The target is a DUF2524 family protein from Bacillaceae.

Target sequence: MVNQKLKEALIQVEIAERNLMDAQGNNDPQHYQRASLDIHYAQSLLNSVHGIIQDASQEEQQQYHRAQEMMRILEETHASL

Starting nanobody, numbered sequentially along its chain: DVQLVESGGGLVQAGGSLRLSCAASGFVSSPNSMYWGRQAPGKGREWVSGIGGLLGGTYYASSVKGRFTISRDNAKNTLYLQMNNLKPEDTALYYCATTVIVTSGKRLLIIYWGQGTQVTVSS

Predicted complex (target, then binder):
């Protein structure tokens, strides 16, 4: 079901954002590694939704698009640390 | 460009309650994720609670879950933390934080911090 898969992906994107913020605040190698893993996992969940997002509501498609943009931002931010 | 001003801290007896506010100004994009952290004397920063920008979901550290409630008034651009059943170990400088997307060639997520408001819980 698109709604449940998308919701799981969006939650993971928010977790990745939080852990990246914690890495910035604590300057700790373990936090940087955790953030990298969370970003990778969140992207994999978003990829799993890609083939079925066209059947989702317009609001869900907008959330998916925003999450993809956030993932690009998180990846670039992580790389800049 | 982004300013965060916390208020609502103070001295309270154990078992009491406080409500913290964080007024944010200068946002470039919305909605952003916001959260509360705290720092006790001689300790590192501890994440306390947050609201995600994508879903608006609320998150809590295990040490405060069930006692603290985070909320956000988007019209006032203000983040709140309702703290109930306060304990001496909750004594800390409480600060809010928000993320902003800054474009300078690349799109980067930059975190801004407030200066904090002191919460002291006496036994």
């Amino acid at each position: 079901m698109v709604n449940q898969k998308l919701k799981e992906a969006l939650i993971q994107v928010e977790i990745a954002e939080r852990n990246l913020m914690d890495a910035q605040g604590n300057n700790d190698p373990q936090h940087y590694q955790r953030a990298s893993l969370d970003i990778h996992y969140a992207q994999s969940l978003l990829n799993s939704v890609h083939g079925i997002i066209q059947d989702a509501s317009q609001e869900e498609q907008q959330q998916y698009h925003r999450a993809q943009e956030m993932m690009r931002i998180l990846e670039e931010t992580h790389a800049s640390l | 460009d982004v300013q965060l001003v916390e208020s609502g801290g103070g001295l309270v007896q154990a078992g009491g309650s406080l409500r913290l506010s964080c007024a944010a100004s200068g946002f470039v994009s919305s909605p952003n994720s916001m959260y509360w952290g705290r720092q006790a004397p001689g300790k590192g920063r501890e994440w306390v609670s947050g609201i995600g920008g994508l879903l608006g979901g609320t998150y809590y550290a295990s040490s405060v879950k069930g006692r603290f409630t985070i909320s956000r008034d988007n019209a006032k651009n203000t983040l709140y933390l309702q703290m109930n059943n306060l304990k001496p170990e909750d004594t800390a400088l409480y600060y809010c934080a928000t993320t902003v997307i800054v474009t300078s060639g690349k799109r980067l997520l930059i975190i801004y911090w407030g200066q904090g408001t002191q919460v002291t819980v006496s036994s």

All structures and binding outcomes here come from computation, and none has been measured.

## Candidate 1: positions 35 and 106

What happens on changing the nanobody's tyrosine 35 to phenylalanine and lysine 106 to alanine? Computed binding holds steady, so the starting design stays. In CDR1, Phe35 gives up tyrosine's contact with target Met21, apparently a dispensable one. In CDR3, position 106 only grazes target Glu76 either way.

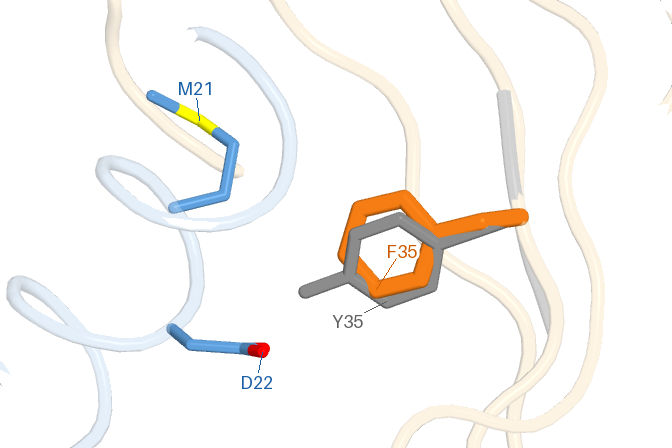
Tyrosine 35 to phenylalanine near target Met21 and Asp22, with the old side chain gray, the new one orange and the target blue. Throughout, dashed lines are the polar contacts of just the one model drawn; the text counts only contacts that most of the models share.

## Candidate 2: position 54

Does leucine 54 to isoleucine, in CDR2, matter? The substitution is predicted to be harmless and is not kept. The side chain trades target Val13, Glu14 and Arg66 for Leu10 and Met70, while retaining Ala67. The backbone still hydrogen-bonds to target Glu14.

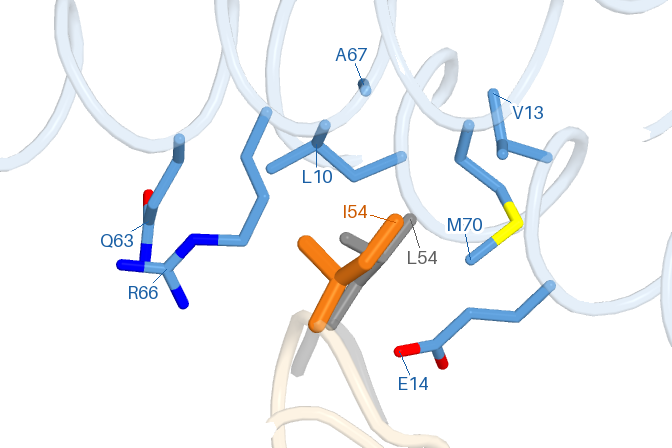
Leucine 54 to isoleucine among target Leu10, Val13, Glu14, Arg66, Ala67 and Met70.

## Candidate 3: positions 54 and 56

How about leucine 54 to glutamate with glycine 56 to asparagine? Computed binding is about the same, and neither carries forward. Glu54 forms a salt bridge with target Arg66, which may offset the loss of leucine's contacts. Asn56 finds no lasting partner.

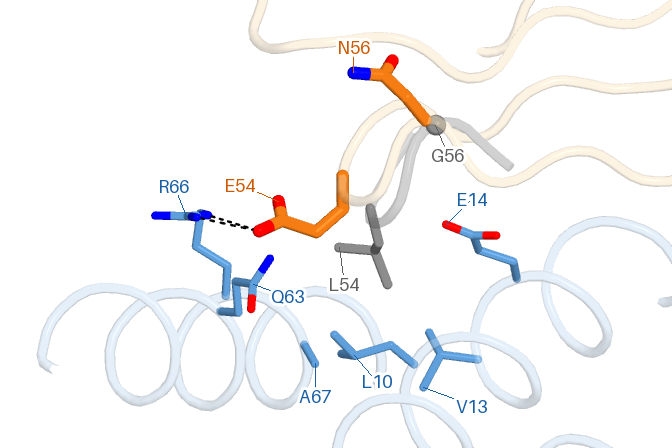
Leucine 54 to glutamate and glycine 56 to asparagine near target Glu14 and Arg66.

## Candidate 4: positions 53 and 101

What do glycine 53 to lysine and isoleucine 101 to asparagine do? Together they are predicted to be neutral, so the start stands. Lys53 reaches from CDR2 to target Met70, while Asn101 in CDR3 rests against target Ile73 as isoleucine does.

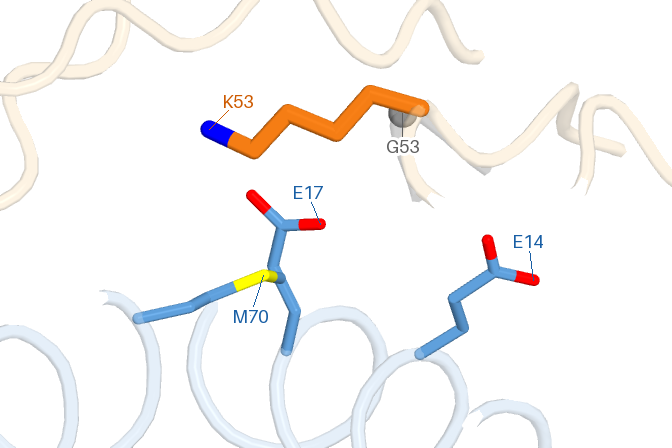
Glycine 53 to lysine near target Glu14, Glu17 and Met70.

## Candidate 5: position 54

And leucine 54 to asparagine? Computed binding stays level, and leucine remains. Asn54 exchanges leucine's contacts for hydrogen bonds to target Arg66 and the backbone of target Gln63. This spot seems to accept polar bonding in place of hydrophobic packing.

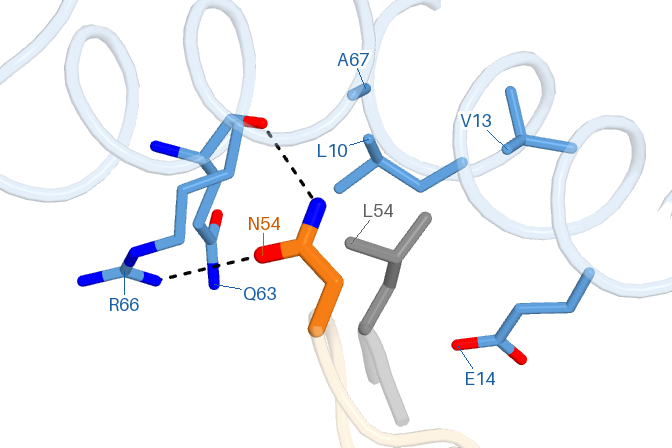
Leucine 54 to asparagine near target Val13, Glu14, Gln63 and Arg66.

## Candidate 6: position 31

What comes of proline 31 to aspartate, in CDR1? Computed binding goes up, making this the best design so far. Pro31 has no stable contact, whereas Asp31 forms a salt bridge with target Arg66. That charge pair probably outweighs a lost hydrogen bond between the backbone of binder Arg107 and target Glu76.

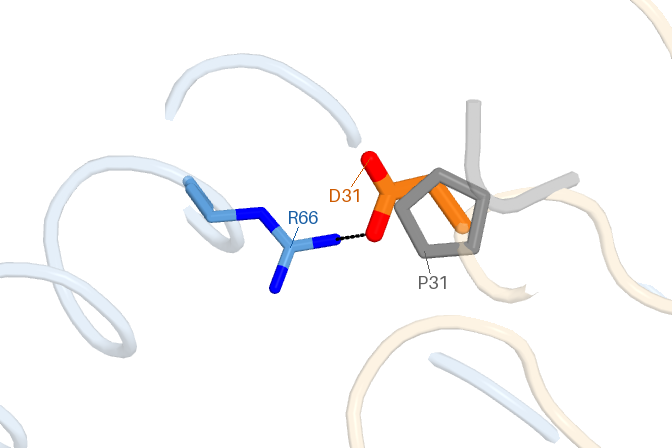
Proline 31 to aspartate beside target Arg66.

## Candidate 7: position 52

How does glycine 52 to arginine, in CDR2, fare? It is predicted to be harmful and is dropped. Glycine only brushes target Glu14; arginine forms a salt bridge with it but sits near the positive target Arg18. Binder Leu54 also loses target Val13 and Glu14. Repulsion or crowding may cost more than the bridge earns.

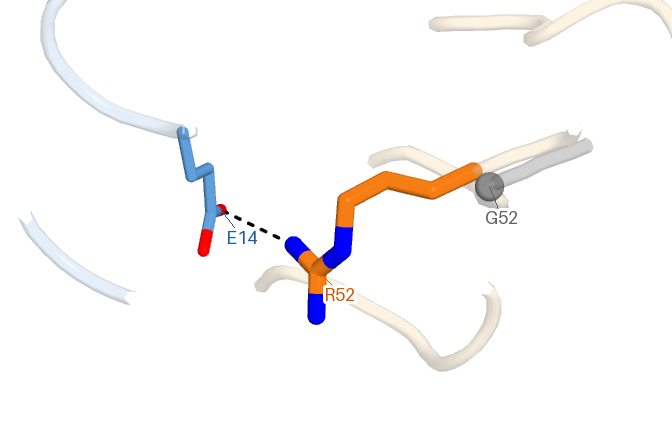
Glycine 52 to arginine beside target Glu14, with the old binder overlaid on the new pose.

## Candidate 8: position 52

What about glycine 52 to serine? Computed binding roughly matches the best design so far, which keeps glycine. Ser52 settles against target Glu14, and binder Leu54 again loses that residue. This points to arginine's size or charge as the previous candidate's problem.

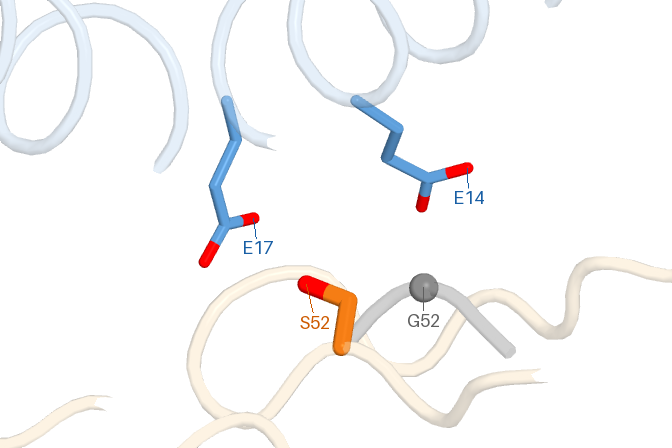
Glycine 52 to serine near target Glu14 and Glu17.

## Candidate 9: position 55

What follows from leucine 55 to tryptophan, in CDR2? The substitution is predicted to be helpful and carries forward. Trp55 retains the packing against target Leu10 and Ile11, and its larger ring also reaches target Lys7. Its backbone bond to target Glu14 is joined by one from binder Gly57. Either addition could explain the gain.

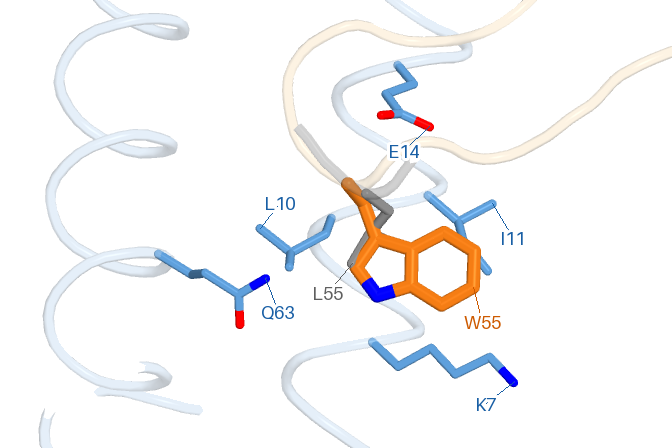
Leucine 55 to tryptophan near target Lys7, Leu10, Ile11 and Glu14.

## Candidate 10: position 99

Does threonine 99 to alanine, in CDR3, make a difference? Computed binding goes down, so threonine stays. Alanine still touches target Met21 but has no hydroxyl to bond with target Glu17. Binder Gly56, Gly57 and Tyr59 also lose hydrogen bonds to target Glu14, so the cost may lie partly in CDR2.

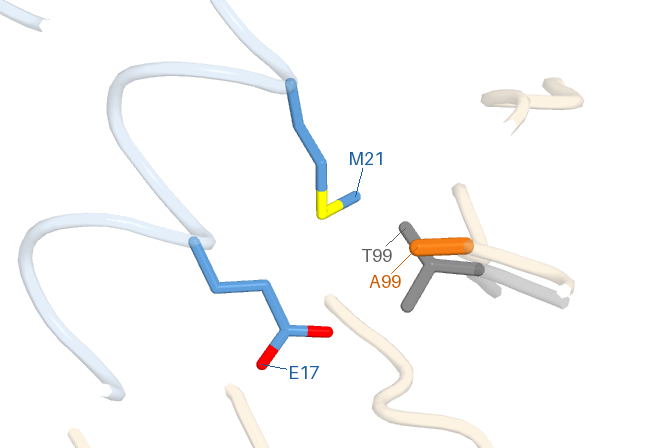
Threonine 99 to alanine near target Glu17 and Met21.

## Candidate 11: positions 54 and 55

What if leucine 54 to arginine accompanies tryptophan 55 to glutamate? The pair is predicted to be very harmful and is discarded. The outgoing residues cover a hydrophobic patch including target Leu10, Ile11 and Val13, which two charged side chains probably suit poorly. No reliable pose emerges, so the new contacts are unknown.

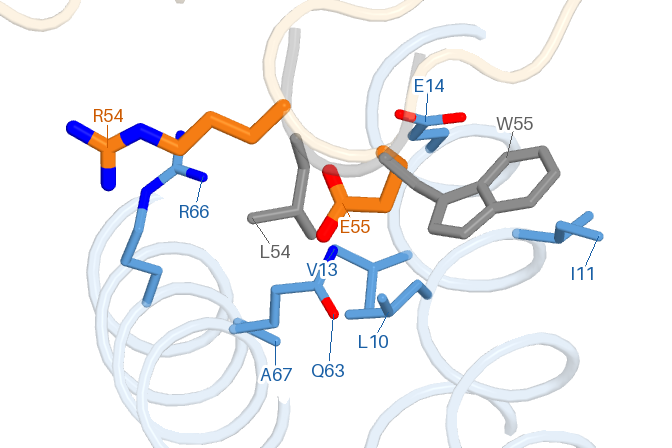
Leucine 54 to arginine and tryptophan 55 to glutamate, overlaid on the earlier pose near target Leu10, Ile11, Glu14 and Arg66.

## Candidate 12: position 33

Where does serine 33 to tyrosine, in CDR1, lead? Computed binding drops sharply, and serine is retained. Ser33 hydrogen-bonds to target Glu17, and a bulky ring may not fit there. That remains a guess, because the variant cannot be placed with confidence.

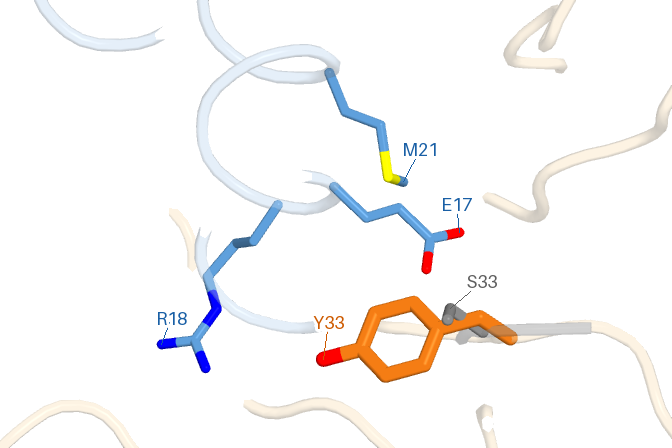
Serine 33 to tyrosine near target Glu17, Arg18 and Met21.

## Candidate 13: positions 35 and 108

How do tyrosine 35 to aspartate and leucine 108 to glutamine combine? They are predicted to be harmful and are left behind. Asp35 turns packing against target Arg18 into a salt bridge. In CDR3, however, Gln108 loses target Glu76, and its neighbors lose target Ile73 and Glu17. Neither substitution can be blamed separately.

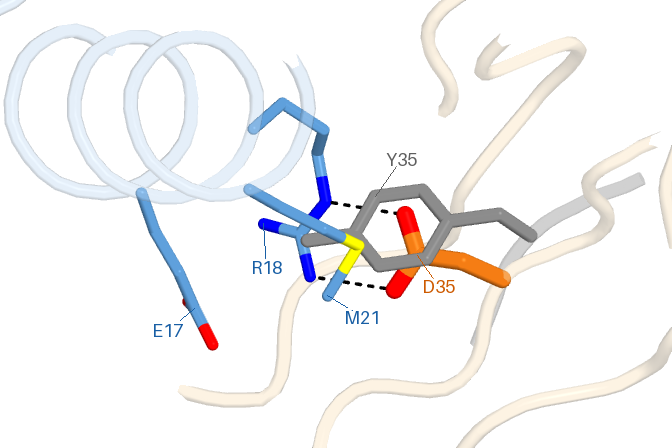
Tyrosine 35 to aspartate near target Glu17, Arg18 and Met21.

## Candidate 14: position 35

And tyrosine 35 to arginine on its own? Computed binding goes down, so tyrosine remains. Where Tyr35 leans on target Arg18, Arg35 adds salt bridges to target Glu14 and Glu17. But binder Leu54 and Trp55 lose their backbone bonds to Glu14, suggesting that arginine competes with CDR2 for it.

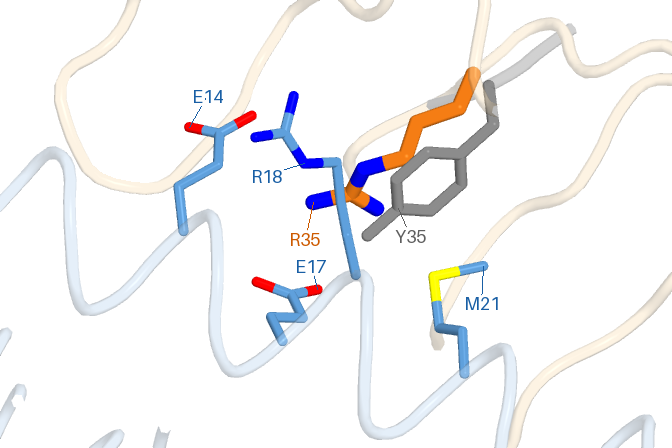
Tyrosine 35 to arginine among target Glu14, Glu17, Arg18 and Met21.

## Candidate 15: position 59

What is the effect of tyrosine 59 to arginine, in CDR2? A steep fall in computed binding rules it out. Tyr59 touches and hydrogen-bonds to target Glu14, whereas Arg59 contacts only target Ile11. The bridge from binder Asp31 to target Arg66 also disappears, hinting at a wider disturbance.

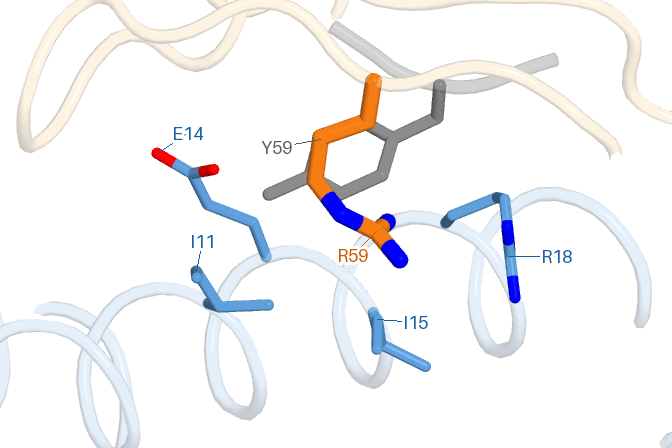
Tyrosine 59 to arginine near target Ile11, Glu14, Ile15 and Arg18.

## Candidate 16: positions 57 and 108

What about glycine 57 to serine with leucine 108 to valine? Computed binding goes up, and both enter the best design so far. Ser57 keeps its backbone bond to target Glu14, adds one from its hydroxyl and touches target Ile11, while binder Tyr59 gives up its Glu14 bond and meets target Arg18. Val108 contacts target Thr77 as well as Glu76. Either substitution could be responsible.

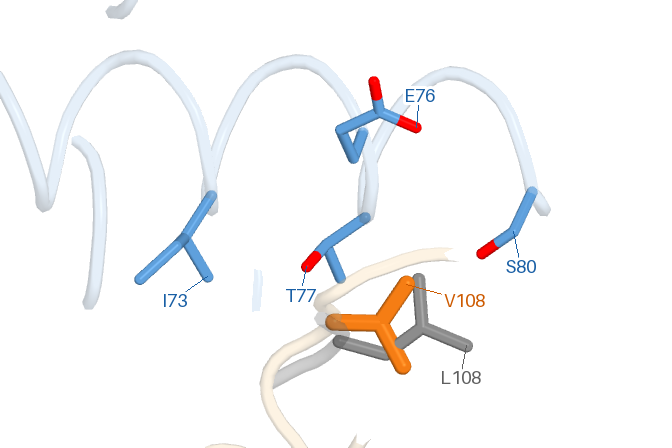
Leucine 108 to valine near target Ile73, Glu76, Thr77 and Ser80.

## Candidate 17: positions 55 and 99

How does tryptophan 55 to isoleucine fare alongside threonine 99 to alanine? The pair is predicted to be helpful, and both are kept. Ile55 releases target Lys7 but holds Leu10 and Ile11, and Ala99 again loses target Glu17. Meanwhile, binder framework residue Trp47 gains contacts with target Arg18 and Met21.

Unlike in candidate 10, CDR2 keeps its bonds to target Glu14, so the effect of Ala99 may depend on its surroundings.

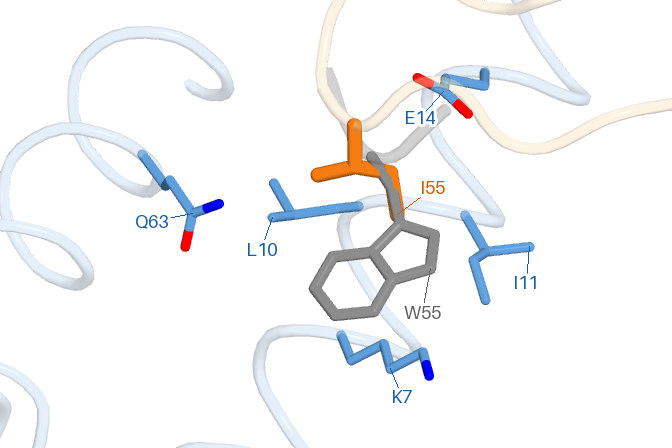
Tryptophan 55 to isoleucine near target Lys7, Leu10, Ile11 and Glu14.

## Candidate 18: position 109

What does leucine 109 to aspartate do in CDR3? It is predicted to be very harmful and is not adopted. Leucine lies against target Glu17 and Met21, with backbone bonds to target Gln24 and Thr77. Aspartate sustains none of these, perhaps because it is shorter and repelled by Glu17.

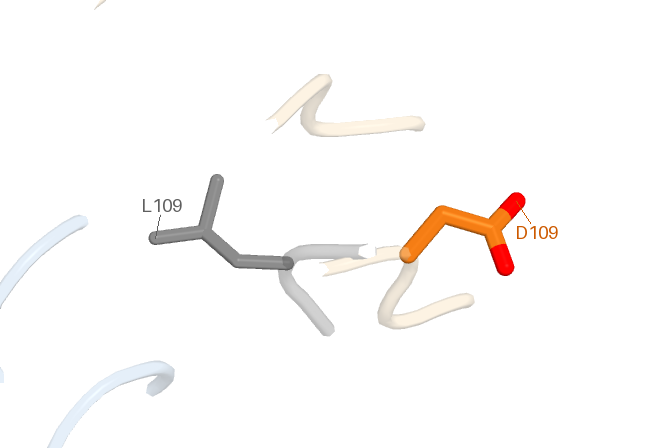
Leucine 109 to aspartate, with the old binder overlaid on the new pose and no target residue near enough to draw.

## Candidate 19: position 109

And leucine 109 to glutamine? Computed binding falls far below that of the best design so far, so leucine stays. Gln109 touches target Ile73 and hydrogen-bonds to Thr77 but leaves target Glu17 and Met21, and binder Asp31 loses its salt bridge. Since glutamine is uncharged, lost hydrophobic packing is the likelier common cause at this position.

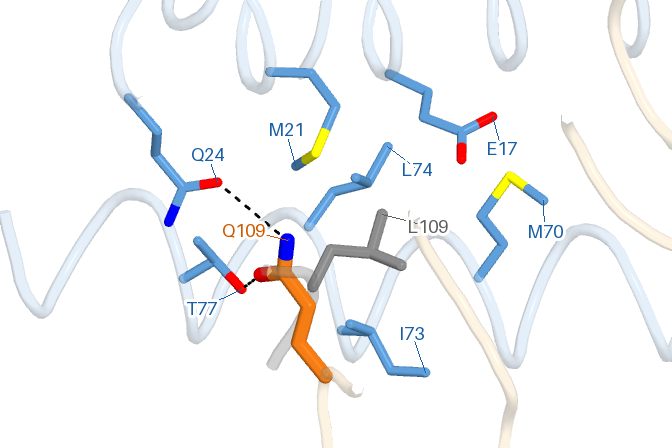
Leucine 109 to glutamine near target Glu17, Met21, Ile73 and Thr77.

## What this target wants

Candidate 17 is the best overall, with predicted binding far above the start. It carries Asp31, Ile55, Ser57, Ala99 and Val108.

Final sequence: DVQLVESGGGLVQAGGSLRLSCAASGFVSSDNSMYWGRQAPGKGREWVSGIGGLIGSTYYASSVKGRFTISRDNAKNTLYLQMNNLKPEDTALYYCATAVIVTSGKRVLIIYWGQGTQVTVSS

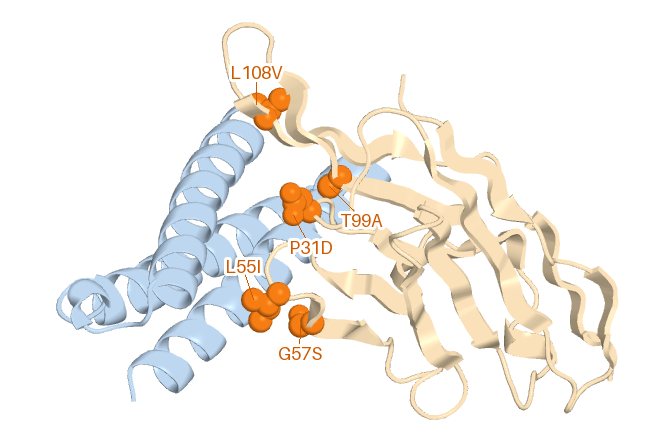
The final complex, with the target pale blue, the binder pale orange and side chains that differ from the start as orange spheres.

The predictions favor a CDR2 that surrounds target Glu14 with hydrogen bonds from binder positions 54 to 57, with a hydrophobic residue at 55 covering target Leu10 and Ile11. Position 54 is more forgiving and accepts some polar side chains. In CDR1, they favor aspartate at 31 facing target Arg66 and a small serine at 33 bonding to target Glu17. The binder's aromatic residues at 35, 47 and 59 gather around target Arg18.

In CDR3, the modelled anchor is Leu109 against target Glu17 and Met21, flanked by hydrophobic residues at 108 and 111. Ser57, Val108, Ile55 and Ala99 are supported only in pairs, and Ala99 alone lowers computed binding.

The predictions argue against a polar residue at binder position 109, a bulky ring at 33, charges at both 54 and 55, and arginine at 35, 52 or 59. Even beside the target's glutamates, a new salt bridge seems worthwhile only when the surrounding contacts largely survive.